Side-chain swaps in an antibody Fv modelled against an archaeal cyclodeaminase/cyclohydrolase domain-containing protein

The starting design was an antibody Fv that lay across a largely helical face of its target, an archaeal cyclodeaminase/cyclohydrolase domain-containing protein. Every structure and effect on binding reported here is a computed estimate, and none was measured.

Target sequence: MGVEPSMNEGYSDVLDSIASSSPTPGGGSVAALTLAHAHSLAMMVARLTEGRERWKDGHDAAASTLASSVDGLRSALLLAERDAEAFDGVMLAFRMPRGSPTEVEERKQSIYSATLEAANTPLKTAKEAVTLLCSLTELARYGNSNALTDLAAAAELANSAAYIAGLNVRINTDSIESDEIDEIDFQIESLITQSTGAIEDIRGIISGRLGW

Starting design: VH: EVQLQESGPSLVKPSQTLSLTCSVTGDSLIAETISWIRKFPGNKLEYMGYIFPSGKGLYHPSLKSRISITRDTSKNQHYLQLSSVTTEDTATYYCANHFLQYWGEGTLVTVSA VL: DIVLTQSPATLSVTPGDSVSLSCRASQSVEIFLHWYQQKSHESPRLLIKYATLLESGIPSRFSGSGSGTDFTLSINSVETEDFGMYFCQQNDAYPWTFGGGTKLEIK

Structure prediction before any mutation:
């Protein structure tokens, strides 16, 4: 087979790939995969809520979560692969020749473009994590009480994905300067603040419902 | 309990620098970062800028040549300076936390001769 | 910049009426659209975050809906304290922007 295995091929194979000495898949890919797990748990809780008449007050939240998380799971898996590809793009740009003034300038522009992509990928992971946390807030209020710890797991994983993605944005934005970079830094700061607020709200709701 | 309060002159002459202070109470991460917003006559709101935890400012593109946002973390105060003001800068100025959940009371600044 | 267009500019109603206020974005802001109330001589007050989530302490007669480009703030059975200005605000993309506002006034 002339095609490299997908990073999503077999769970054990993915873990082995992460654990290897290869620089990818790394933390940014793991953030996106963590978000994928959060979507899977969110869908489980939503289905356990929709399937029961006693949870009818949660049916709208469950339907909304399912509608977004089906696509969100697929998006998260794509973002994990894009993160590894973006890293490779940065490495390729750094290896470009620099023996002439033209080559130096072409290399500089390629590094800038590749670094922007390497920042924008985890930025998208963080945005999708916050989107999931917002839908989980309503599901935490009205969802199936027998699945609240699975919902808590989904929320904690989404918040962790946002935080880790934020680290991967900052490592890339620290390496170059421009107005575009400052705007990315502003966006990620905002998303992390929103994620922190959302996870605090969800924790409070779940604790209240469980009597903890 | 987070509280924000703007202070500064209510009247500024054209071509001068508008200088405002935002005092923050209720110890939190809010003391490190603040947004500035203004509301023009006619109810138009404009997000003016933000200060990063590093102390670097990020400014609305239309203002970036004449705006400065700074802070003194030992006093829990943030400062807005807007240079070369015109009557078009007449507005009520607010400081707020990053997510715009907590707003100051606002201070009206009139720019006139 | 993302332009938020609010309609109507003014809405005259009698207490007890139910109303809907519209906000349209010039491009998708996904769910990153928030609603504020500002009464005379007061600061803006956050009502709805992320298009649909009611802020703590806000009466349940307020609700939000929409995603992408089209958003609605609904007030079920308007009370006298609800009269004032309503603004939408997006934080999907820098610079953050506000709508032009809807004035809710007594008929």
């Amino acid at each position: 087979m002339g095609v490299e295995p997908s990073m999503n091929e077999g769970y054990s194979d993915v873990l082995d790939s992460i654990a290897s000495s290869s620089p990818t898949p790394g933390g940014g890919s793991v953030a996106a995969l963590t978000l994928a797990h959060a979507h899977s748990l969110a869908m489980m809780v939503a289905r356990l809520t929709e399937g029961r008449e006693r949870w009818k007050d949660g049916h709208d939240a469950a339907a909304s979560t399912l509608a977004s998380s089906v696509d969100g799971l697929r998006s998260a898996l794509l973002l994990a692969e894009r993160d590894a590809e973006a890293f490779d793009g940065v490495m390729l740009a750094f290896r470009m020749p620099r023996g002439s003034p033209t080559e130096v300038e072409e290399r500089k522009q390629s590094i800038y473009s590749a670094t922007l992509e390497a920042a924008n990928t985890p930025l998208k992971t963080a945005k999708e994590a916050v989107t999931l946390l917002c839908s989980l807030t309503e599901l935490a209020r009205y969802g199936n009480s027998n699945a609240l710890t699975d919902l808590a797991a989904a929320a904690e994983l989404a918040n962790s994905a946002a935080y880790i993605a934020g680290l991967n944005v900052r490592i890339n934005t620290d390496s170059i300067e421009s107005d575009e970079i400052d705007e990315i830094d502003f966006q990620i700061e905002s998303l992390i603040t929103q994620s922190t607020g959302a996870i605090e709200d969800i924790r409070g709701i779940i604790s209240g419902r469980l009597g903890w | 309990e987070v509280q924000l309060q703007e202070s500064g002159p209510s009247l500024v002459k054209p071509s001068q620098t508008l200088s405002l202070t935002c005092s923050v109470t209720g110890d939190s991460l809010i003391a490190e970062t603040i947004s500035w917003i203004r509301k023009f006559p006619g109810n138009k709101l404009e997000y003016m800028g933000y200060i990063f935890p590093s102390g670097k400012g990020l400014y609305h593109p239309s203002l970036k040549s004449r705006i400065s946002i700074t802070r003194d973390t030992s006093k829990n105060q943030h400062y807005l300076q807007l240079s070369s003001v015109t009557t078009e800068d007449t507005a009520t100025y607010y400081c707020a936390n990053h997510f715009l959940q907590y707003w100051g009371e606002g201070t009206l600044v009139t720019v006139s001769a | 910049d993302i332009v938020l267009t609010q309609s109507p500019a003014t809405l005259s109603v009698t207490p007890g009426d139910s109303v809907s206020l519209s906000c349209r974005a010039s491009q998708s802001v996904e769910i990153f659209l928030h609603w504020y109330q500002q009464k005379s001589h007061e600061s803006p007050r956050l009502l709805i975050k992320y298009a649909t989530l009611l802020e703590s302490g806000i009466p349940s007669r307020f609700s939000g809906s929409g995603s992408g480009t089209d958003f609605t703030l609904s007030i079920n059975s308007v009370e006298t304290e609800d009269f004032g200005m309503y603004f939408c605000q997006q934080n999907d993309a820098y610079p953050w922007t506000f709508g032009g506002g809807t004035k809710l006034e007594i008929k």

Residues were numbered sequentially along each chain, without an antibody numbering scheme. Heavy-chain CDR-H2 and CDR-H3, together with light-chain CDR-L3, surrounded target Phe186, which lay among the acidic Asp182, Glu183, Asp185 and Glu189. Light-chain CDR-L1 and CDR-L2 covered the target helix carrying Lys127, Cys134 and Glu138, and also reached target Leu191 and Gln194. Salt bridges ran along the margins. Each trial was made on the running best and compared with it.

Trial 1. Heavy-chain p.His98Met gave a better predicted binder and became the running best. The methionine, in CDR-H3, lay against target Phe186, Glu189 and Ser190, as the histidine had. Since the partners were the same, the gain may have come from a flexible, nonpolar side chain fitting beside the phenyl ring more comfortably than a polar imidazole.

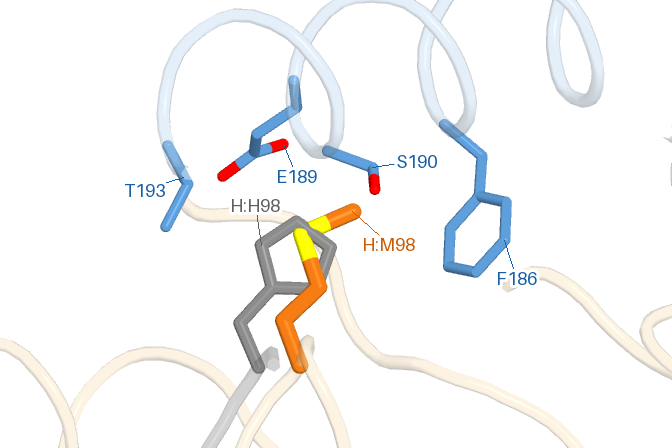
Heavy-chain p.His98Met beside target Phe186, Glu189, Ser190 and Thr193, with the old side chain gray, the new one orange and target residues blue. Dashes in these pictures mark polar contacts in a single prediction; the description keeps to bonds found in a majority of the models.

Trial 2. With heavy-chain p.Phe52Leu and light-chain p.Tyr50Asn/p.Tyr94Phe, predicted binding was reduced, and the set was dropped. In CDR-H2, heavy-chain Leu52 kept target Phe186 but no longer reached Asp185. In CDR-L2, light-chain Asn50 still touched target Cys134 and hydrogen-bonded to Gln194, but lost the tyrosine's packing on that glutamine. Light-chain Phe94 kept its partners, while heavy-chain Met98 lost target Phe186. The smaller side chains probably covered less surface, though no swap was isolated.

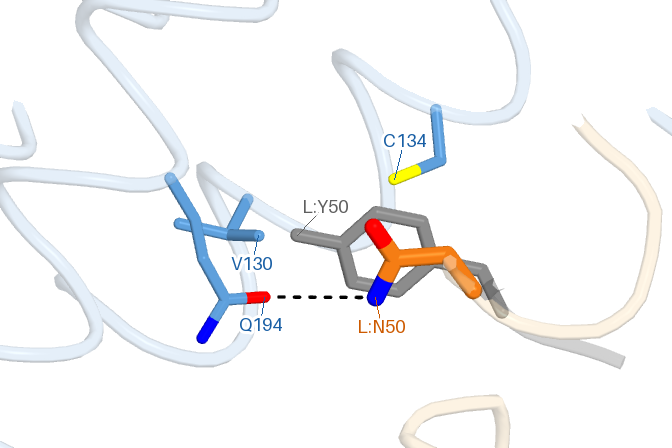
Light-chain p.Tyr50Asn with target Val130, Cys134 and Gln194.

Trial 3. Light-chain p.Leu53Gly scored far below the running best and was discarded. The CDR-L2 leucine had rested on target Cys134 and Glu138, whereas glycine made no lasting contact. Removing the side chain presumably uncovered a nonpolar patch and may also have loosened the loop.

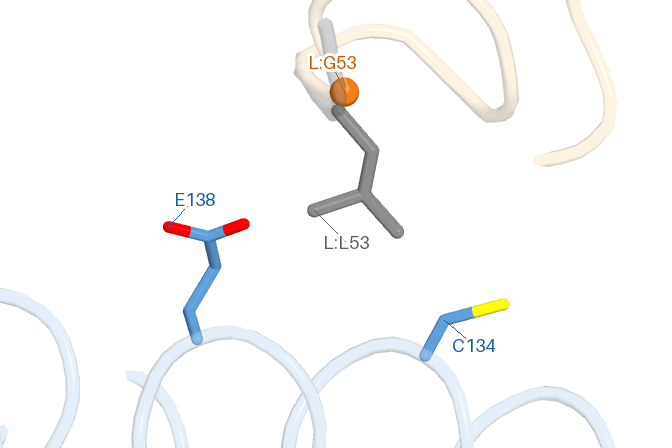
Light-chain p.Leu53Gly with target Cys134 and Glu138.

Trial 4. Heavy-chain p.Phe52Met/p.Pro53Glu/p.Leu100Phe with light-chain p.Tyr94Phe was predicted to improve binding, and all were carried forward. Heavy-chain Met52 retained target Asp185 and Phe186 and added Glu189. Heavy-chain Glu53 touched that glutamate, as proline had, and gained a backbone hydrogen bond to it, at the price of bringing like charges together. Heavy-chain position 100 stayed off the target, light-chain Phe94 still met target Glu183 and Phe186, and heavy-chain Tyr47 lost Phe186. A closer fit around target Glu189 was plausible, but credit could not be divided.

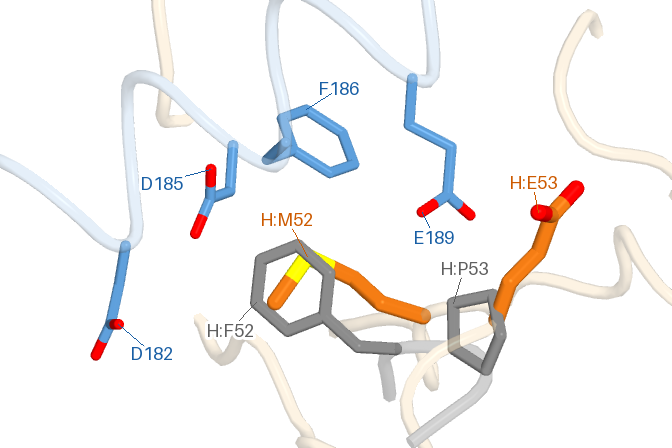
Heavy-chain p.Phe52Met/p.Pro53Glu with target Asp182, Asp185, Phe186 and Glu189.

Trial 5. Combining heavy-chain p.Glu53Arg with light-chain p.Phe32Asn/p.Lys49His/p.Leu53Asp produced a much poorer predicted binder, which was not kept. Heavy-chain Arg53 removed the repulsion with target Glu189 and added a hydrogen bond to Thr193. On the light chain, however, Asn32 gave up packing on target Lys127 and Val130, His49 lost the salt bridge to target Asp201, and Asp53 replaced nonpolar packing with a negative charge near target Glu138. Light-chain Glu30 and Ile31 also lost their respective partners, target Lys127 and Cys134. The light-chain losses seemed the likelier cause.

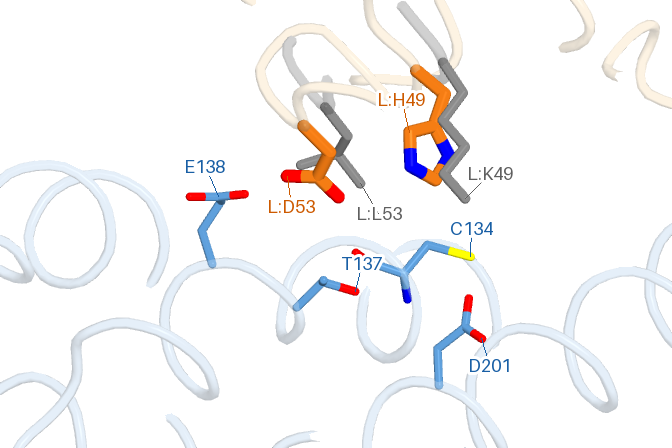
Light-chain p.Lys49His/p.Leu53Asp with target Cys134, Thr137, Glu138 and Asp201.

Trial 6. Predicted binding was sharply reduced by heavy-chain p.Phe99Trp with light-chain p.Ile31Met/p.Asn91Gln, and the running best stood. Heavy-chain Trp99 kept target Thr193 and Gln194 but not Ser190. Light-chain Met31 lost the isoleucine's contact with target Thr131 and Cys134, and neighbouring Glu30 lost its salt bridge to target Lys127. Light-chain position 91 only grazed target Gln194 before and after. A compact, branched side chain may have seated CDR-L1 better, though the bulkier tryptophan could also have contributed.

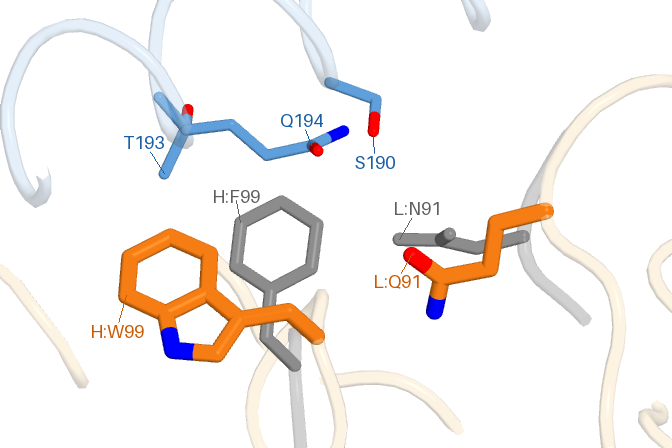
Heavy-chain p.Phe99Trp and light-chain p.Asn91Gln with target Ser190, Thr193 and Gln194.

Trial 7. Heavy-chain p.Met52Arg was predicted to impair binding severely and was rejected. Arginine formed salt bridges with target Asp182, Asp185 and Glu189, but of the methionine's packing only that on Asp185 remained. Heavy-chain Glu53 also lost its packing and backbone hydrogen bond to target Glu189. Charge pairing apparently did not compensate for uncovering target Phe186 and disturbing the adjacent contacts.

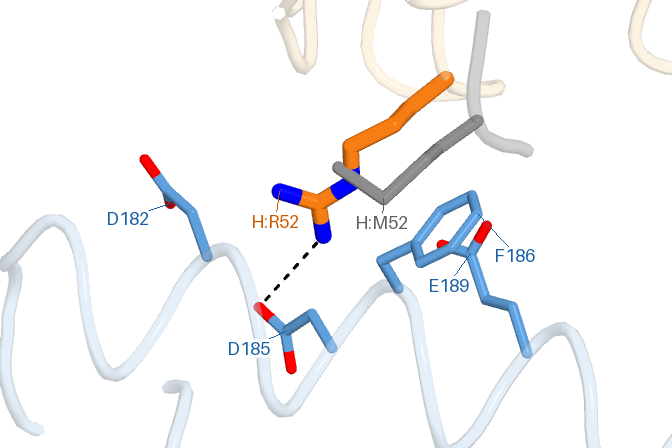
Heavy-chain p.Met52Arg with target Asp182, Asp185, Phe186 and Glu189.

Trial 8. Heavy-chain p.Ile34Leu left predicted binding essentially unchanged and was not adopted. Neither side chain at this CDR-H1 position made steady contact with the target, consistent with little effect from exchanging similar nonpolar residues.

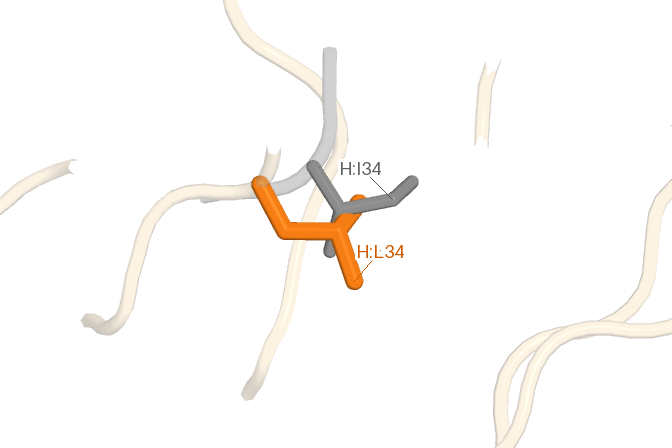
Heavy-chain p.Ile34Leu, with no target residue near enough to be drawn.

Trial 9. Heavy-chain p.Met98Asn/p.Phe99Tyr with light-chain p.Glu30Trp scored well below the running best and was set aside. Heavy-chain Asn98 lost target Phe186 and Ser190 and merely brushed Thr193, while heavy-chain Tyr99 kept target Thr193 and Gln194 but lost Ser190. Light-chain Trp30 traded the salt bridge to target Lys127 for packing along Lys124, Lys127 and Glu128. Either the short, polar residue near target Phe186 or the lost charge pair could have been costly.

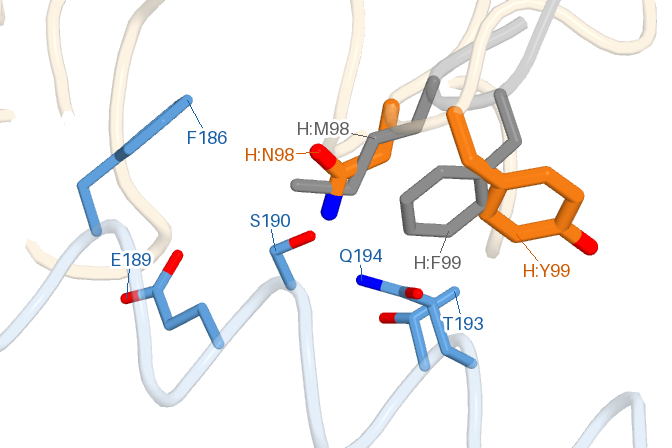
Heavy-chain p.Met98Asn/p.Phe99Tyr with target Phe186, Glu189, Ser190, Thr193 and Gln194.

Trial 10. Heavy-chain p.Tyr50Glu was a poorer predicted binder, so tyrosine stayed. This CDR-H2 residue had packed against target Phe186 and hydrogen-bonded to Glu189. Glutamate still touched the ring but replaced the hydrogen bond with a close like charge, a probable penalty. Heavy-chain Met52 also lost target Glu189. At target Lys127, light-chain Asp92 gained a backbone hydrogen bond while light-chain Glu30 lost its salt bridge.

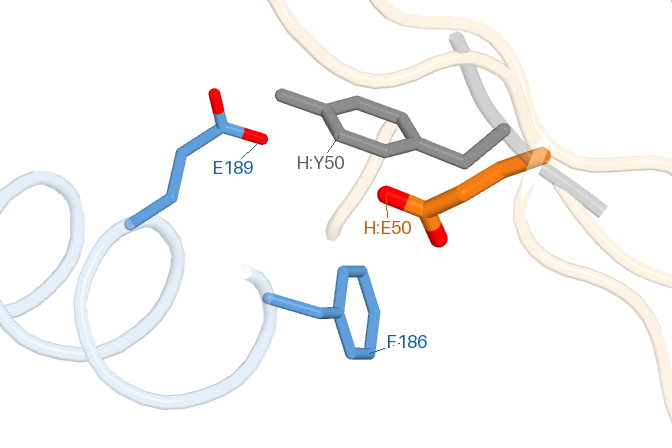
Heavy-chain p.Tyr50Glu with target Phe186 and Glu189.

Trial 11. Heavy-chain p.Met52Tyr was predicted to impair binding and was not retained. Tyrosine lay on target Asp185 and Phe186 and hydrogen-bonded to the backbone of Asp182 and Phe186, but lacked the methionine's contact with Glu189. Heavy-chain Glu53 and Lys56 stopped packing on target Glu189 and Asp182, respectively. Accommodating the hydroxyl may have shifted the loop at its neighbours' expense.

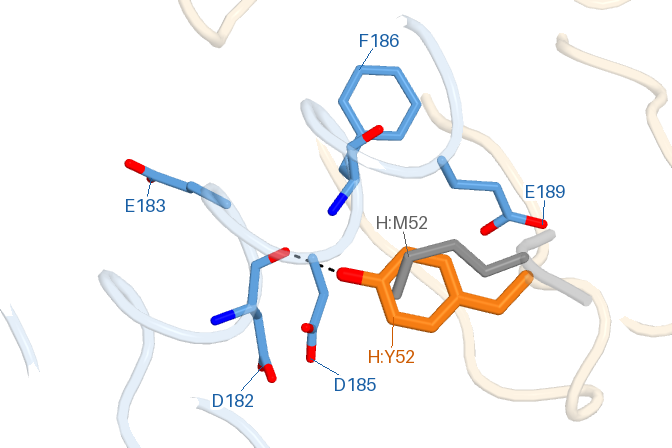
Heavy-chain p.Met52Tyr with target Asp182, Glu183, Asp185, Phe186 and Glu189.

Trial 12. Heavy-chain p.Tyr50Asp with light-chain p.Asn91Ser/p.Phe94Ala greatly reduced predicted binding and was dropped. Heavy-chain Asp50 still touched target Phe186 but lost the hydrogen bond to Glu189. In CDR-L3, light-chain Ala94 kept target Glu183 but no longer reached Phe186, and Ser91 lost a faint contact with target Gln194. Light-chain Asp92 gained backbone hydrogen bonds to target Lys127 and Gln187, while light-chain Glu30 lost its salt bridge. Stripping aromatic cover from target Phe186 was a likely contributor.

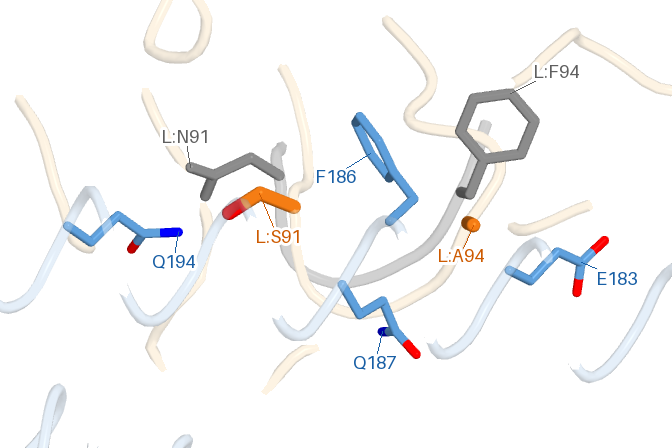
Light-chain p.Asn91Ser/p.Phe94Ala with target Glu183, Phe186, Gln187 and Gln194.

Trial 13. Heavy-chain p.Thr33Gly/p.Phe99Asn with light-chain p.Thr52Lys scored above the running best and replaced it. None of the new residues made steady target contact, and heavy-chain Asn99 gave up the phenylalanine's packing on target Ser190, Thr193 and Gln194. Elsewhere, heavy-chain Tyr47 regained target Phe186 and heavy-chain Leu58 added target Glu183. The swapped residues' contacts did not explain the gain, although the heavy chain may have settled slightly differently.

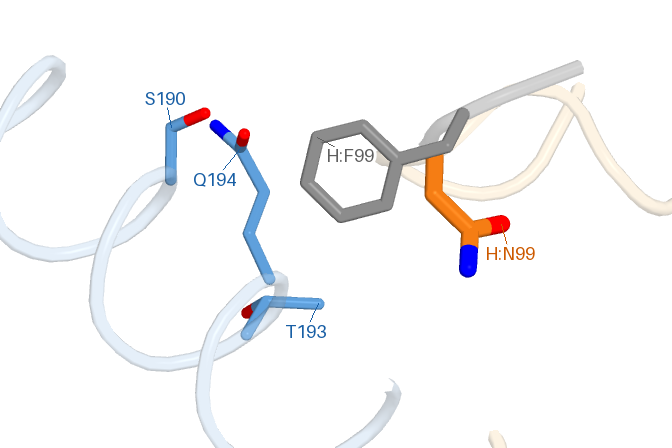
Heavy-chain p.Phe99Asn with target Ser190, Thr193 and Gln194.

Trial 14. Heavy-chain p.Gly33Asp/p.Lys56Leu/p.Leu58Ile with light-chain p.Leu53Phe yielded a poorer predicted binder and was discarded. On the heavy chain, Asp33 brought negative charge near target Glu189, Leu56 lost the salt bridge to target Asp182, Ile58 lost target Glu183, and Met98 lost target Glu189. Light-chain Phe53 added target Ser135 to the leucine's partners, and light-chain Phe32, Tyr50 and Lys52 gained contacts. However, light-chain Glu30 and Lys49 lost their salt bridges. Poorer charge matching may have outweighed the extra packing.

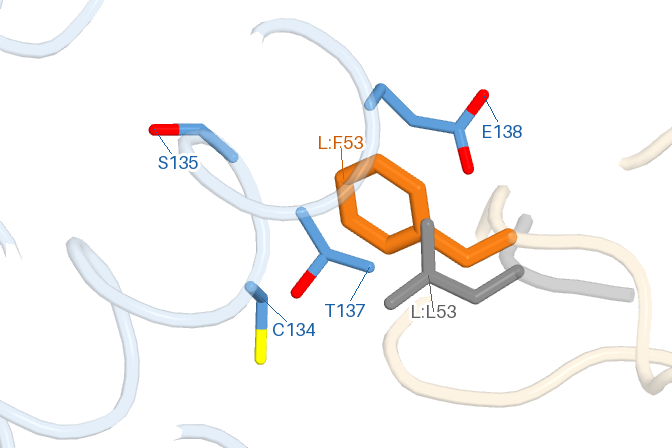
Light-chain p.Leu53Phe with target Cys134, Ser135, Thr137 and Glu138.

Trial 15. After heavy-chain p.Met52Phe/p.Glu53Lys/p.Met98Leu/p.Asn99Leu, predicted binding was about the same, and the running best was retained. Heavy-chain Phe52 and Lys53 both lost target Glu189, which also removed the like-charge pairing. Heavy-chain Leu98 kept target Phe186, Glu189 and Ser190 but not Thr193, while heavy-chain Leu99 picked up target Thr193 and Gln194. Gains and losses may have cancelled, with target Phe186 covered throughout.

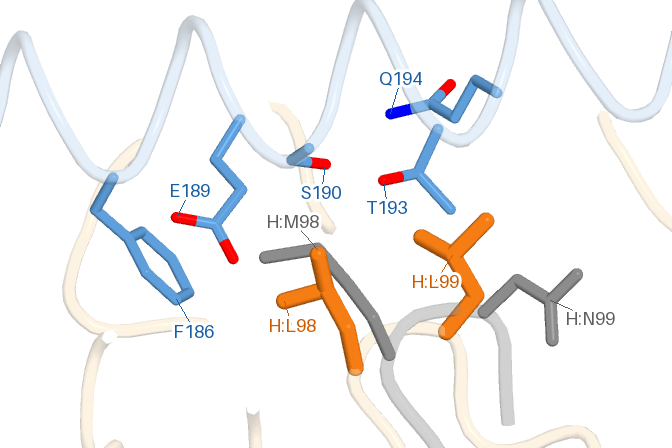
Heavy-chain p.Met98Leu/p.Asn99Leu with target Phe186, Glu189, Ser190, Thr193 and Gln194.

Trial 16. Heavy-chain p.Gly33Thr/p.Met52Phe/p.Glu53Arg with light-chain p.Trp96Tyr scored roughly level with the running best and was not adopted. Heavy-chain Phe52 kept the methionine's partners and added target Asp182. Heavy-chain Arg53 left the target, heavy-chain Thr33 stayed clear of it, and heavy-chain Tyr50 stopped packing on target Glu189. Light-chain Tyr96 remained on target Phe186 and hydrogen-bonded to Ser190, where tryptophan had packed. Preserved cover of target Phe186 probably made the set tolerable.

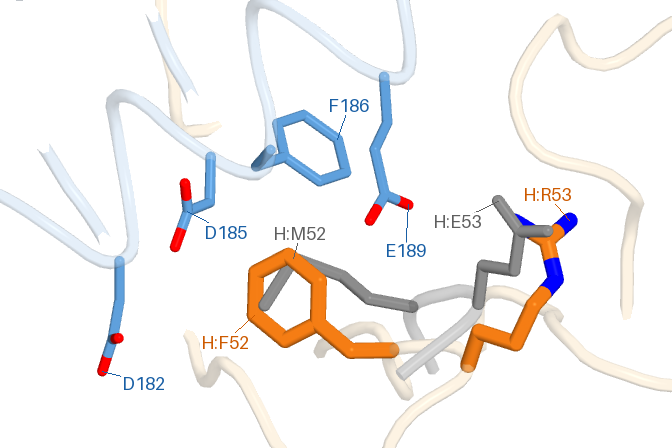
Heavy-chain p.Met52Phe/p.Glu53Arg with target Asp182, Asp185, Phe186 and Glu189.

The overall best came from trial 13 and carried heavy-chain p.Thr33Gly/p.Phe52Met/p.Pro53Glu/p.His98Met/p.Phe99Asn/p.Leu100Phe and light-chain p.Thr52Lys/p.Tyr94Phe. It was a far better predicted binder than the start, and its interface was modelled with confidence.

Final design: VH: EVQLQESGPSLVKPSQTLSLTCSVTGDSLIAEGISWIRKFPGNKLEYMGYIMESGKGLYHPSLKSRISITRDTSKNQHYLQLSSVTTEDTATYYCANMNFQYWGEGTLVTVSA VL: DIVLTQSPATLSVTPGDSVSLSCRASQSVEIFLHWYQQKSHESPRLLIKYAKLLESGIPSRFSGSGSGTDFTLSINSVETEDFGMYFCQQNDAFPWTFGGGTKLEIK

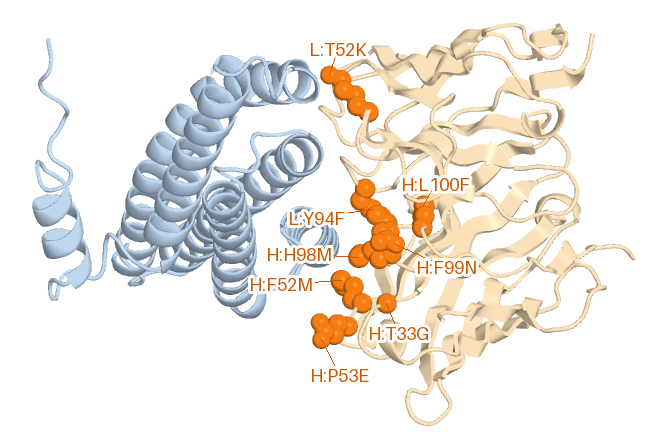
The whole final complex, with the target pale blue, the binder pale orange and side chains that differ from the start as orange spheres.

The predictions favored nonpolar and aromatic cover around target Phe186, supplied by heavy-chain Tyr47, Tyr50, Met52, Leu58 and Met98 and light-chain Phe94 and Trp96. Heavy-chain position 50 suited tyrosine, which also hydrogen-bonded to target Glu189. Methionine suited heavy-chain positions 52 and 98, where phenylalanine and leucine, respectively, were tolerated in combinations. Heavy-chain positions 53 and 99 did not appear to need direct contact.

Around target Cys134, the predictions favored leucine at light-chain position 53. Its light-chain neighbours Ile31, Phe32 and Tyr50 also seemed worth keeping, as did the outer salt bridges from heavy-chain Lys56 and Lys64 to target Asp182 and Asp179, light-chain Lys49 to target Asp201, and light-chain Glu30 and Asp92 to target Lys127. None of these neighbours or bridges was tested alone.

The predictions argued against acids at heavy-chain position 50, arginine or tyrosine at heavy-chain position 52, and removal of the light-chain Leu53 side chain. Although this target face was acidic, they favored preserving the central packing over trading it for additional salt bridges or hydrogen bonds.